The binder in this study covers a mostly helical surface on a glutaredoxin from an unclassified member of the Demerecviridae. The patch joins the target's C-terminal stretch to a helix near its N-terminus, and it mixes hydrophobic side chains with charged and polar ones.

Target sequence: MSYFILGFETGCKPCNQLKELCSKLVVPYTFINAKEAGNETGILLKKIVKELPDEEQVVPALFKKLDSGNFVLVGTGINRNSLYLMEHYA

The binder is a nanobody (VHH), which starts as: EVQLVESGGGLVQPGRSLTLSCAASGFTFGDYVMGWYRQAPGKQRELVAAINRRGAFYADSVKGRFTISRDNAKNSIYLQMNSLRPEDTALYYCAAAGVRSPDSAYYWGQGTQVTVSS

Co-folded model of the target and the binder:
Amino acid sequence: MSYFILGFETGCKPCNQLKELCSKLVVPYTFINAKEAGNETGILLKKIVKELPDEEQVVPALFKKLDSGNFVLVGTGINRNSLYLMEHYA
Amino acid sequence: EVQLVESGGGLVQPGRSLTLSCAASGFTFGDYVMGWYRQAPGKQRELVAAINRRGAFYADSVKGRFTISRDNAKNSIYLQMNSLRPEDTALYYCAAAGVRSPDSAYYWGQGTQVTVSS
């Protein structure tokens, strides 16, 4: 299992806050810049977010990649994702 | 049902202080992760501070000025905001995640407005 953060590399304070929290909690992650065309994984994760209700289509989006290779969305936005990390990795 | 109710917002001059309170009900307080978040019009929602059993995390922009604290007897968390600046103006939200069950529930309040202006 591993984590992926979908966000904007620049101009996104909450994206940077989630990365900083992961680092402080020693939670490994891969960052995917949503503004790039990206590889196969990036395309998939962007599609998952685009299928959410409009009000939930926000960055940063946090995903778990299961050992099966499937992705599970943890949440979108800094509030839900930061509470998730603080709950599970403190 | 779990409820989170924020209070303590208001209009203050730069350099002054405010204390925000968040009263929680509907669960046993103390084992939950809680935090303060803020959003100004036209801006992205951002983390201000979060607290769990082991300690607190602060956004760089508020470190040294703001303090999050917890009072388990009152089922409340607080945000002491010192040396307030105009850029601290925002709607402040309290949020919580429970750890009582395998599937933690997430809760958030309606918010309390803080306005820092001359």

Residues are numbered sequentially along each chain, not by an antibody scheme. Nothing here is measured in a lab: the structures are computed, and each outcome reflects a model's assessment of the interface. Every variant is made from the best design so far and compared with it, and a substitution carries forward only if it improves the prediction.

## N52Y

What happens when N52Y puts an aromatic ring in CDR2?

Prediction: The variant is expected to be a weaker binder. The nanobody's N52 rests against the target's M86 and hydrogen bonds to its backbone. Tyrosine still touches M86 and reaches target A90, but the hydrogen bond disappears. The added surface seems a poor trade for that bond, so N52 stays.

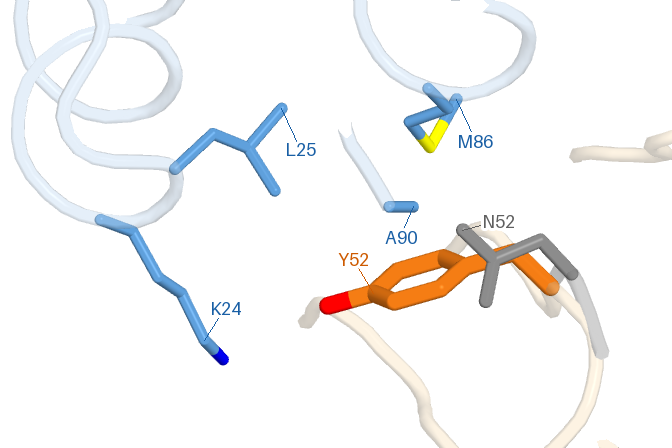
N52Y, with the old side chain in gray, the new one in orange, and target K24, L25, M86 and A90 in blue. Only one of the repeated predictions is pictured each time, with dashes for its possible hydrogen bonds; the text follows the consensus of the predictions, so the two can differ.

## S104F

How does S104F, from serine to phenylalanine in CDR3, fare?

Prediction: It comes out ahead. The serine has no consistent contact with the target, whereas the ring lies against the target's Y84, E87 and H88. Covering more of this helix, including its aromatic side chains, probably explains the gain. S104F is carried forward.

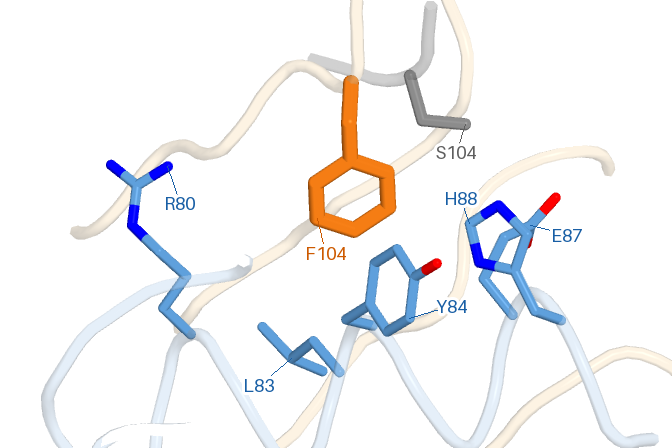
S104F beside target R80, L83, Y84, E87 and H88.

## Y106L

What does Y106L do a little further along CDR3?

Prediction: Modelled binding is much weaker. Y106 hydrogen bonds to the target's N79 and spreads across N79, R80 and L83. Leucine still meets N79 and R80, but it has no hydroxyl for the bond and loses L83. Both the reach and the polar tip of tyrosine may matter, and Y106 is retained.

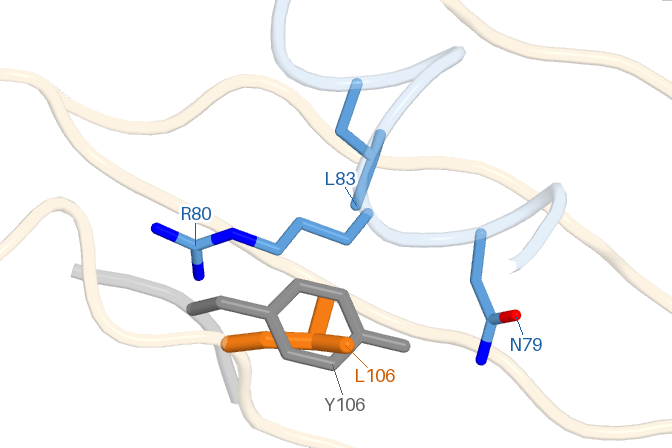
Y106L with target N79, R80 and L83.

## A97D

What if A97D brings a negative charge into CDR3?

Prediction: The variant falls far behind. A97 sits against the target's hydrophobic L83. With aspartate, the model finds no reliable placement for the nanobody, so there are no new contacts to read. One plausible cause is the cost of stripping water from a carboxylate beside a leucine. Alanine stays.

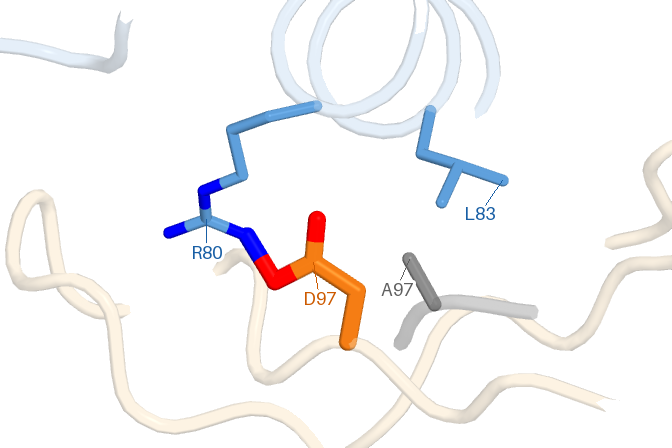
A97D near target R80 and L83.

## Y106N

How does a short polar side chain, Y106N, compare with the CDR3 tyrosine?

Prediction: This is expected to be a far weaker binder. Asparagine keeps only the contact with target R80, giving up L83 and the hydrogen bond to N79. Polarity alone apparently cannot replace a ring that spans these residues, and the substitution is dropped.

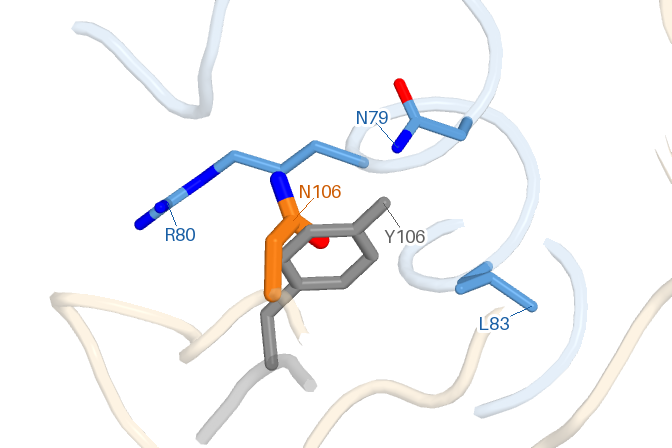
Y106N alongside target N79, R80 and L83.

## N52L

What follows from N52L, which puts a nonpolar side chain of similar size in CDR2?

Prediction: Computed binding weakens sharply, and the complex has no dependable pose. Leucine's side chain cannot make the hydrogen bond that N52 offers the backbone of target M86. That is a reasonable suspect, although the uncertain structure cannot confirm it. N52 remains.

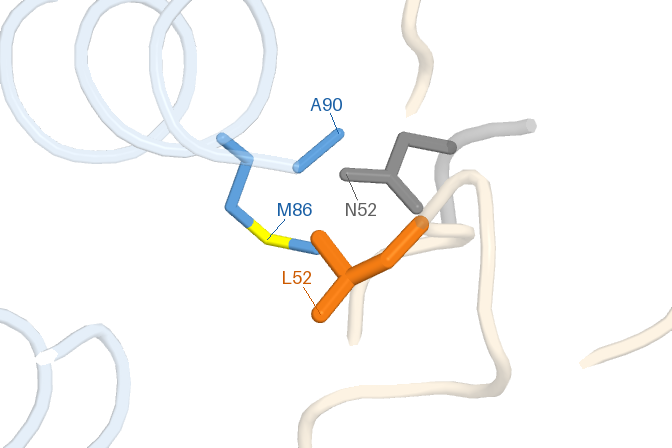
N52L laid onto the earlier design's pose, with target M86 and A90.

## A95S

What does adding a hydroxyl at the base of CDR3, through A95S, do?

Prediction: The variant comes out far behind. A95 only grazes target L83, while serine forms a hydrogen bond to target N79. Nearby, L83 loses the nanobody's Y37 and gains its F104. These contacts do not explain so large a drop, but they show that a new hydrogen bond need not help. A95 is kept.

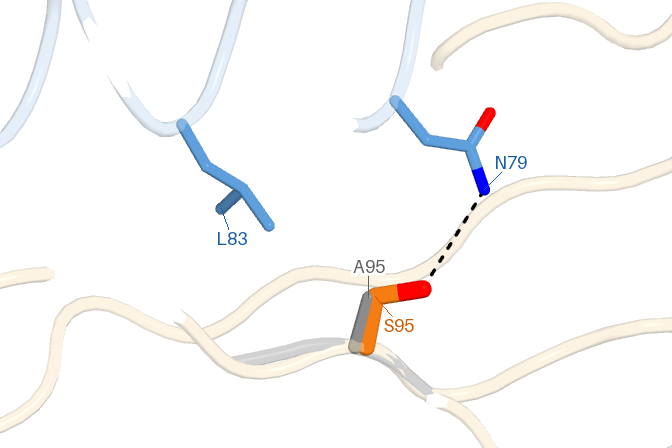
A95S next to target N79 and L83.

## N52M

How does the long, flexible side chain of N52M behave in CDR2?

Prediction: It is expected to weaken binding greatly. Methionine touches the target's K24, L25, M86 and A90, but forfeits the hydrogen bond to the M86 backbone. The nanobody's Y37 and R54 also lose their bonds to the backbones of target N79 and A90, respectively. Wider contact seems unable to repay those polar losses, so asparagine stays.

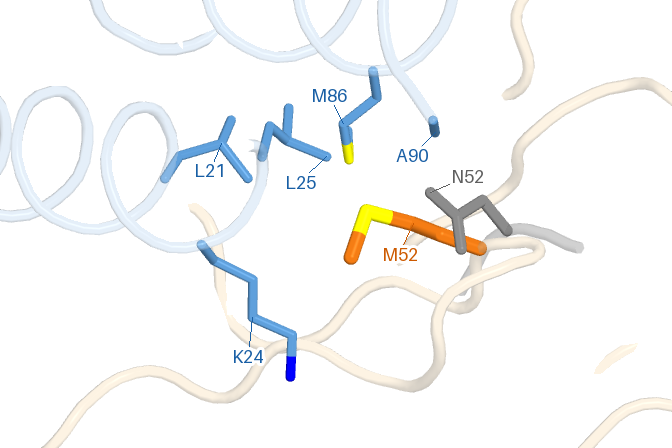
N52M with the old binder laid onto the new pose, showing target L21, K24, L25, M86 and A90.

## V33I

What difference does one extra carbon in CDR1 make, with V33I?

Prediction: Modelled binding is far weaker. Valine touches the target's L83 and E87, and isoleucine adds M86, while the nanobody's Y37 loses contact with L83. The contacts alone give no clear cause, though a larger side chain may disturb a close fit against the helix. V33I is set aside.

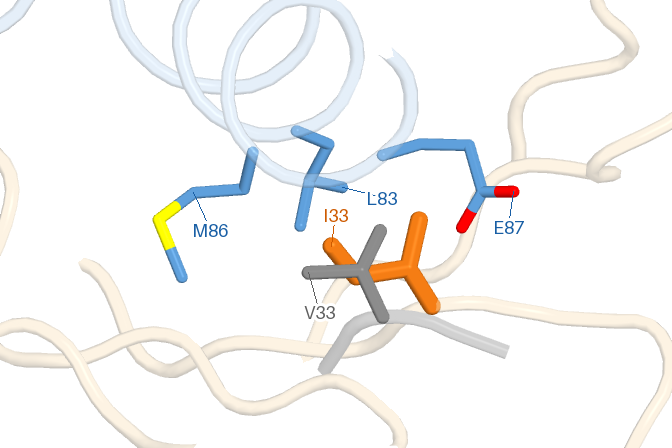
V33I against target L83, M86 and E87.

## Y32R

What happens when Y32R places a positive charge in CDR1?

Prediction: The variant is expected to be a stronger binder. Y32 has no lasting target contact, but arginine reaches the target's acidic E87. The backbone of the nanobody's V33 also gains a hydrogen bond to E87, and its A97 shifts from L83 to E87. Charge attraction may help settle the loop around this glutamate. Y32R joins S104F in the best design so far.

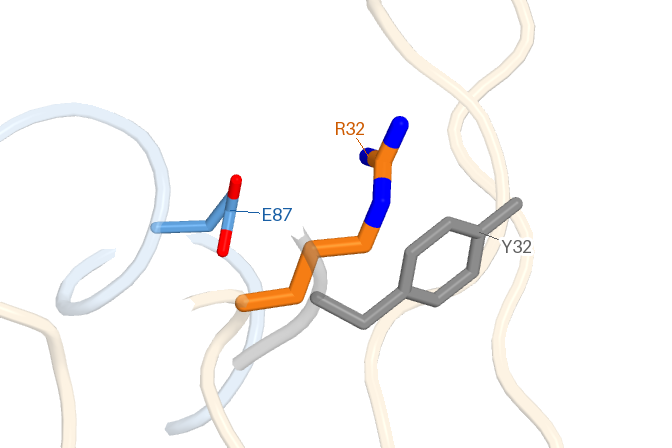
Y32R with target E87.

## R54G

What is the effect of R54G, which removes a CDR2 side chain?

Prediction: Computed binding is much weaker. R54 lies against A90, the target's last residue, and hydrogen bonds to its backbone. Glycine keeps neither interaction. The loss of that contact, or the extra flexibility glycine gives a loop, could be responsible. R54 stays.

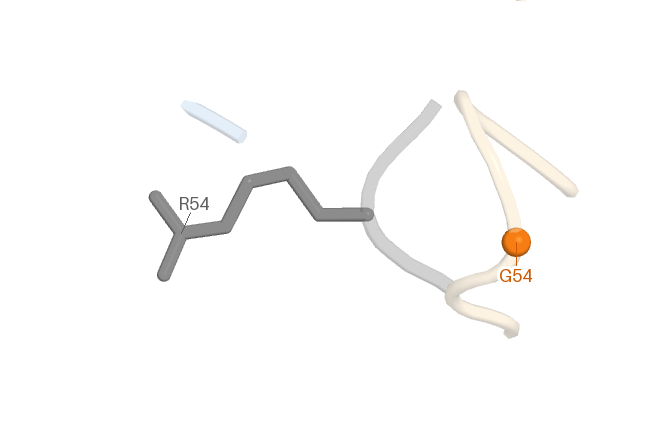
R54G with the old binder laid onto the new pose, and no target residue near enough to draw.

## V33A

How does shortening a CDR1 side chain with V33A work out?

Prediction: It comes out ahead. Alanine gives up target L83 but keeps M86, E87 and the hydrogen bond from its own backbone to E87. Elsewhere, the nanobody's R45 meets target N79 and its N52 meets target A90. A smaller residue may let the surfaces settle together more easily. R54 loses its hydrogen bond to A90 while still touching it, so that bond appears dispensable. V33A is carried forward with Y32R and S104F.

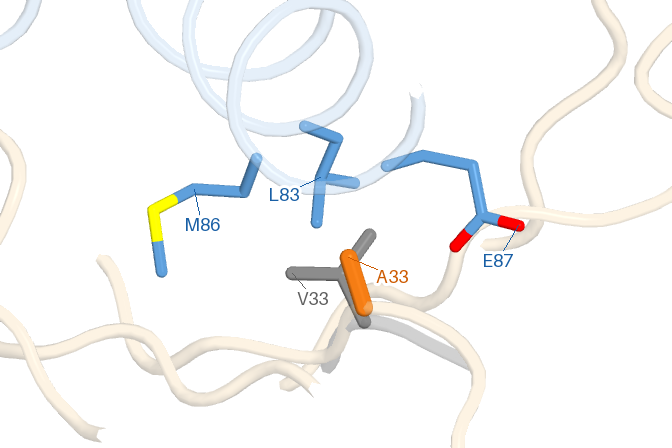
V33A beside target L83, M86 and E87.

## A33L

What about leucine at the same position, A33L?

Prediction: The variant is expected to bind far more weakly. Alanine fits against target M86 and E87, whereas leucine leaves the model unsure where the nanobody sits. Together with the isoleucine result, this suggests that there is little room here. A33 is retained.

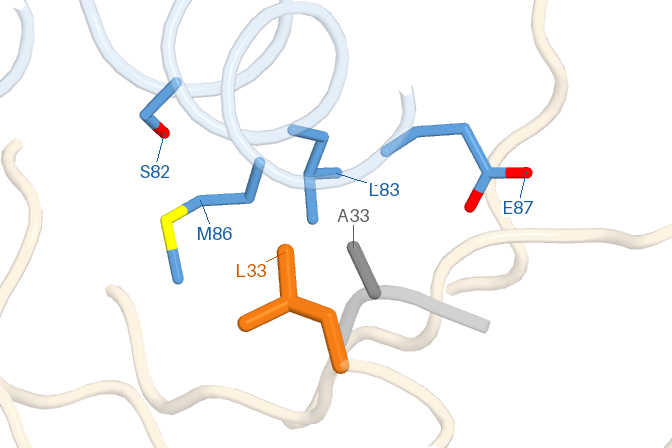
A33L near target S82, L83, M86 and E87.

## R100A

What does R100A, which takes a positive charge out of CDR3, change?

Prediction: Modelled binding is about the same. In the best design so far, R100 forms a salt bridge with target E87, and alanine has no regular contact at all. The bridge may be redundant because the nanobody's R32 also pairs with E87. With no gain, R100A is not adopted.

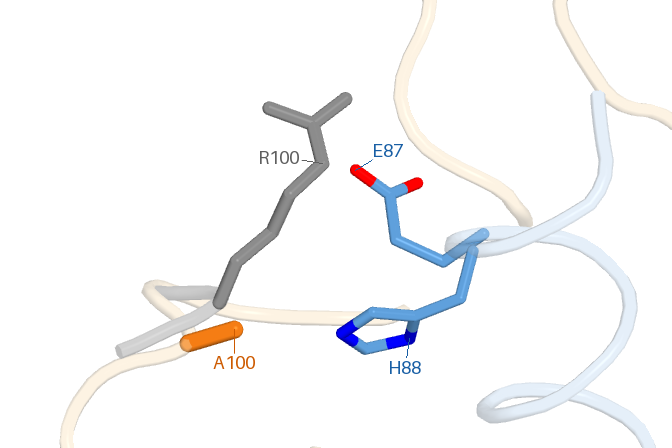
R100A with target E87 and H88.

## R53S

How does R53S, from arginine to serine in CDR2, compare?

Prediction: The two designs come out roughly level. R53 rests against target A90, which serine only brushes. The nanobody's R45 picks up target I78, while its R32 loses close packing with E87. Position 53 seems to contribute little, and the design is left as it is.

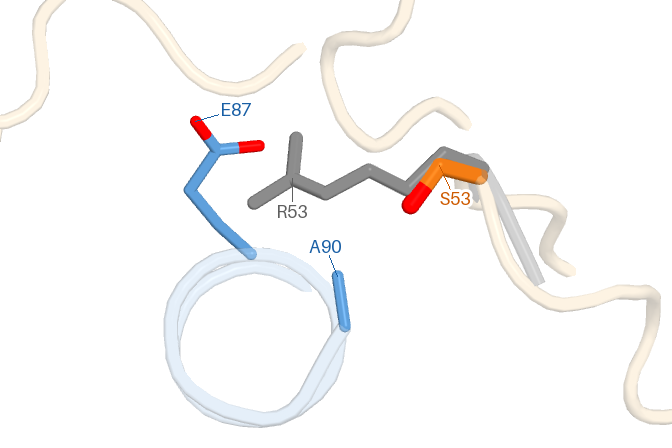
R53S near target E87 and A90.

## A97M

What happens when A97M lengthens a nonpolar side chain in CDR3?

Prediction: Expected binding is essentially unchanged. Alanine now touches only target E87, and methionine adds L83 and Y84. However, the nanobody's F104 loses its contact and backbone hydrogen bond with target R80, and R32 packs less closely with E87, so gains and losses may cancel. This hints that aspartate's trouble here is charge more than size, although it was tried in an earlier design. A97 stays.

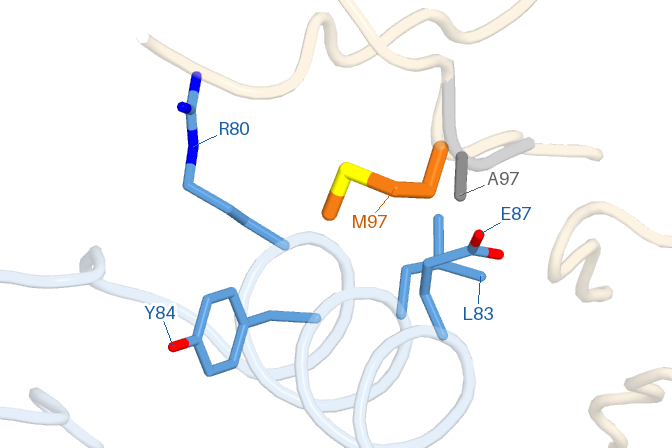
A97M among target R80, L83, Y84 and E87.

## F57V

What does exchanging a CDR2 ring for a small branched side chain, F57V, do?

Prediction: Computed binding holds about steady. Phenylalanine spans the target's E20, L21, K24 and M86, while valine keeps just L21 and M86. Those hydrophobic contacts are plausibly the useful part, with the charged neighbors adding little. F57V is not carried forward.

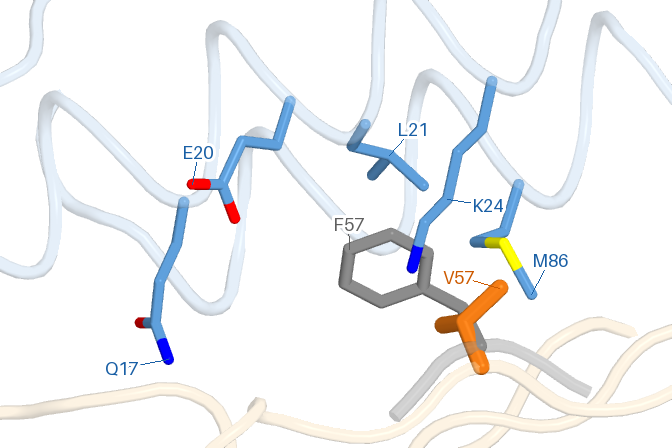
F57V with target Q17, E20, L21, K24 and M86.

## Y106L in a new setting

How does Y106L fare now that Y32R and V33A are present?

Prediction: It comes out behind, though less severely than before. Here Y106 has no hydrogen bond to target N79 to lose, and both side chains touch R80 and L83. The losses appear in the framework, where Y37 parts from target I78 and Q44 from target P14. The ring may help orient the nanobody as a whole. Y106 remains.

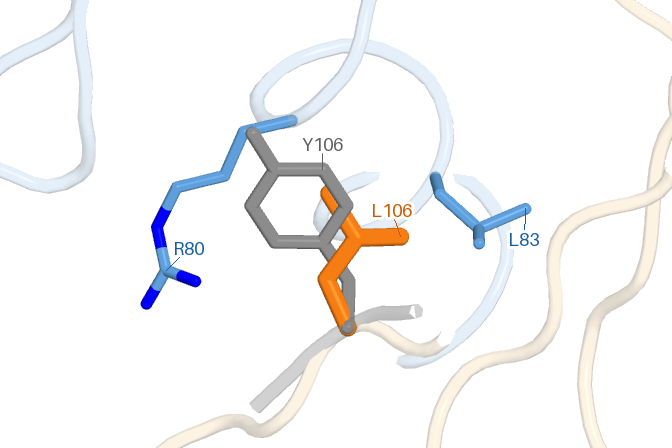
Y106L beside target R80 and L83.

## A33F

What does an aromatic side chain do in CDR1, with A33F?

Prediction: Modelled binding is far weaker, and no trustworthy arrangement of the complex emerges. A ring probably cannot fit where alanine meets target M86 and E87, in line with the other large residues tried here. Alanine is kept.

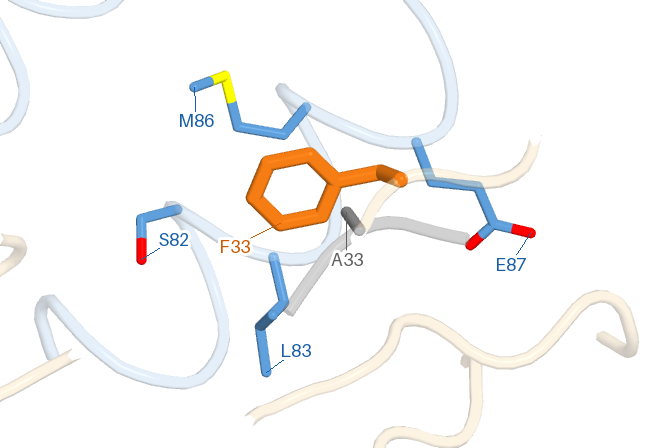
A33F alongside target S82, L83, M86 and E87.

## What this target wants from a binder

The best design overall carries Y32R, V33A and S104F. Its predicted binding is much stronger than that of the starting nanobody, and its interface is modelled with confidence.

Final sequence: EVQLVESGGGLVQPGRSLTLSCAASGFTFGDRAMGWYRQAPGKQRELVAAINRRGAFYADSVKGRFTISRDNAKNSIYLQMNSLRPEDTALYYCAAAGVRSPDFAYYWGQGTQVTVSS

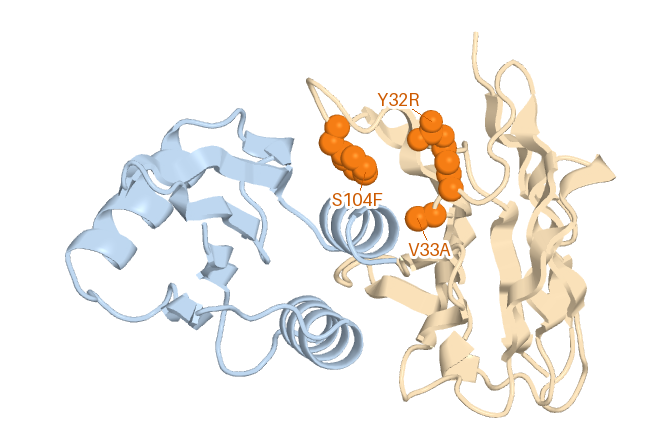
The whole final complex, with the target in pale blue, the binder in pale orange, and the side chains changed by Y32R, V33A and S104F as orange spheres.

The predictions favor a close fit along the target's C-terminal stretch, from N79 to A90. In CDR1, that means arginine at 32 to form a salt bridge with target E87, and a small alanine at 33, whose backbone bonds to the same glutamate. In CDR3, they favor aromatic rings: F104 across target R80, L83, Y84, E87 and H88, and Y106 against R80 and L83. In CDR2, they favor asparagine at 52 for its bond to the backbone of target M86, and arginine over glycine at 54, beside A90. Framework residues also contribute contacts, including Y37 with target S82 and E46 with target K13, but no variant tests them.

The predictions argue against bulky residues at binder position 33, hydrophobic or aromatic replacements at 52, serine at 95, aspartate at 97, and leucine or asparagine at 106. They tolerate R53S, F57V, A97M and R100A individually. Across this surface, a side chain's size and chemistry appear to be better guides than how much of the target it touches.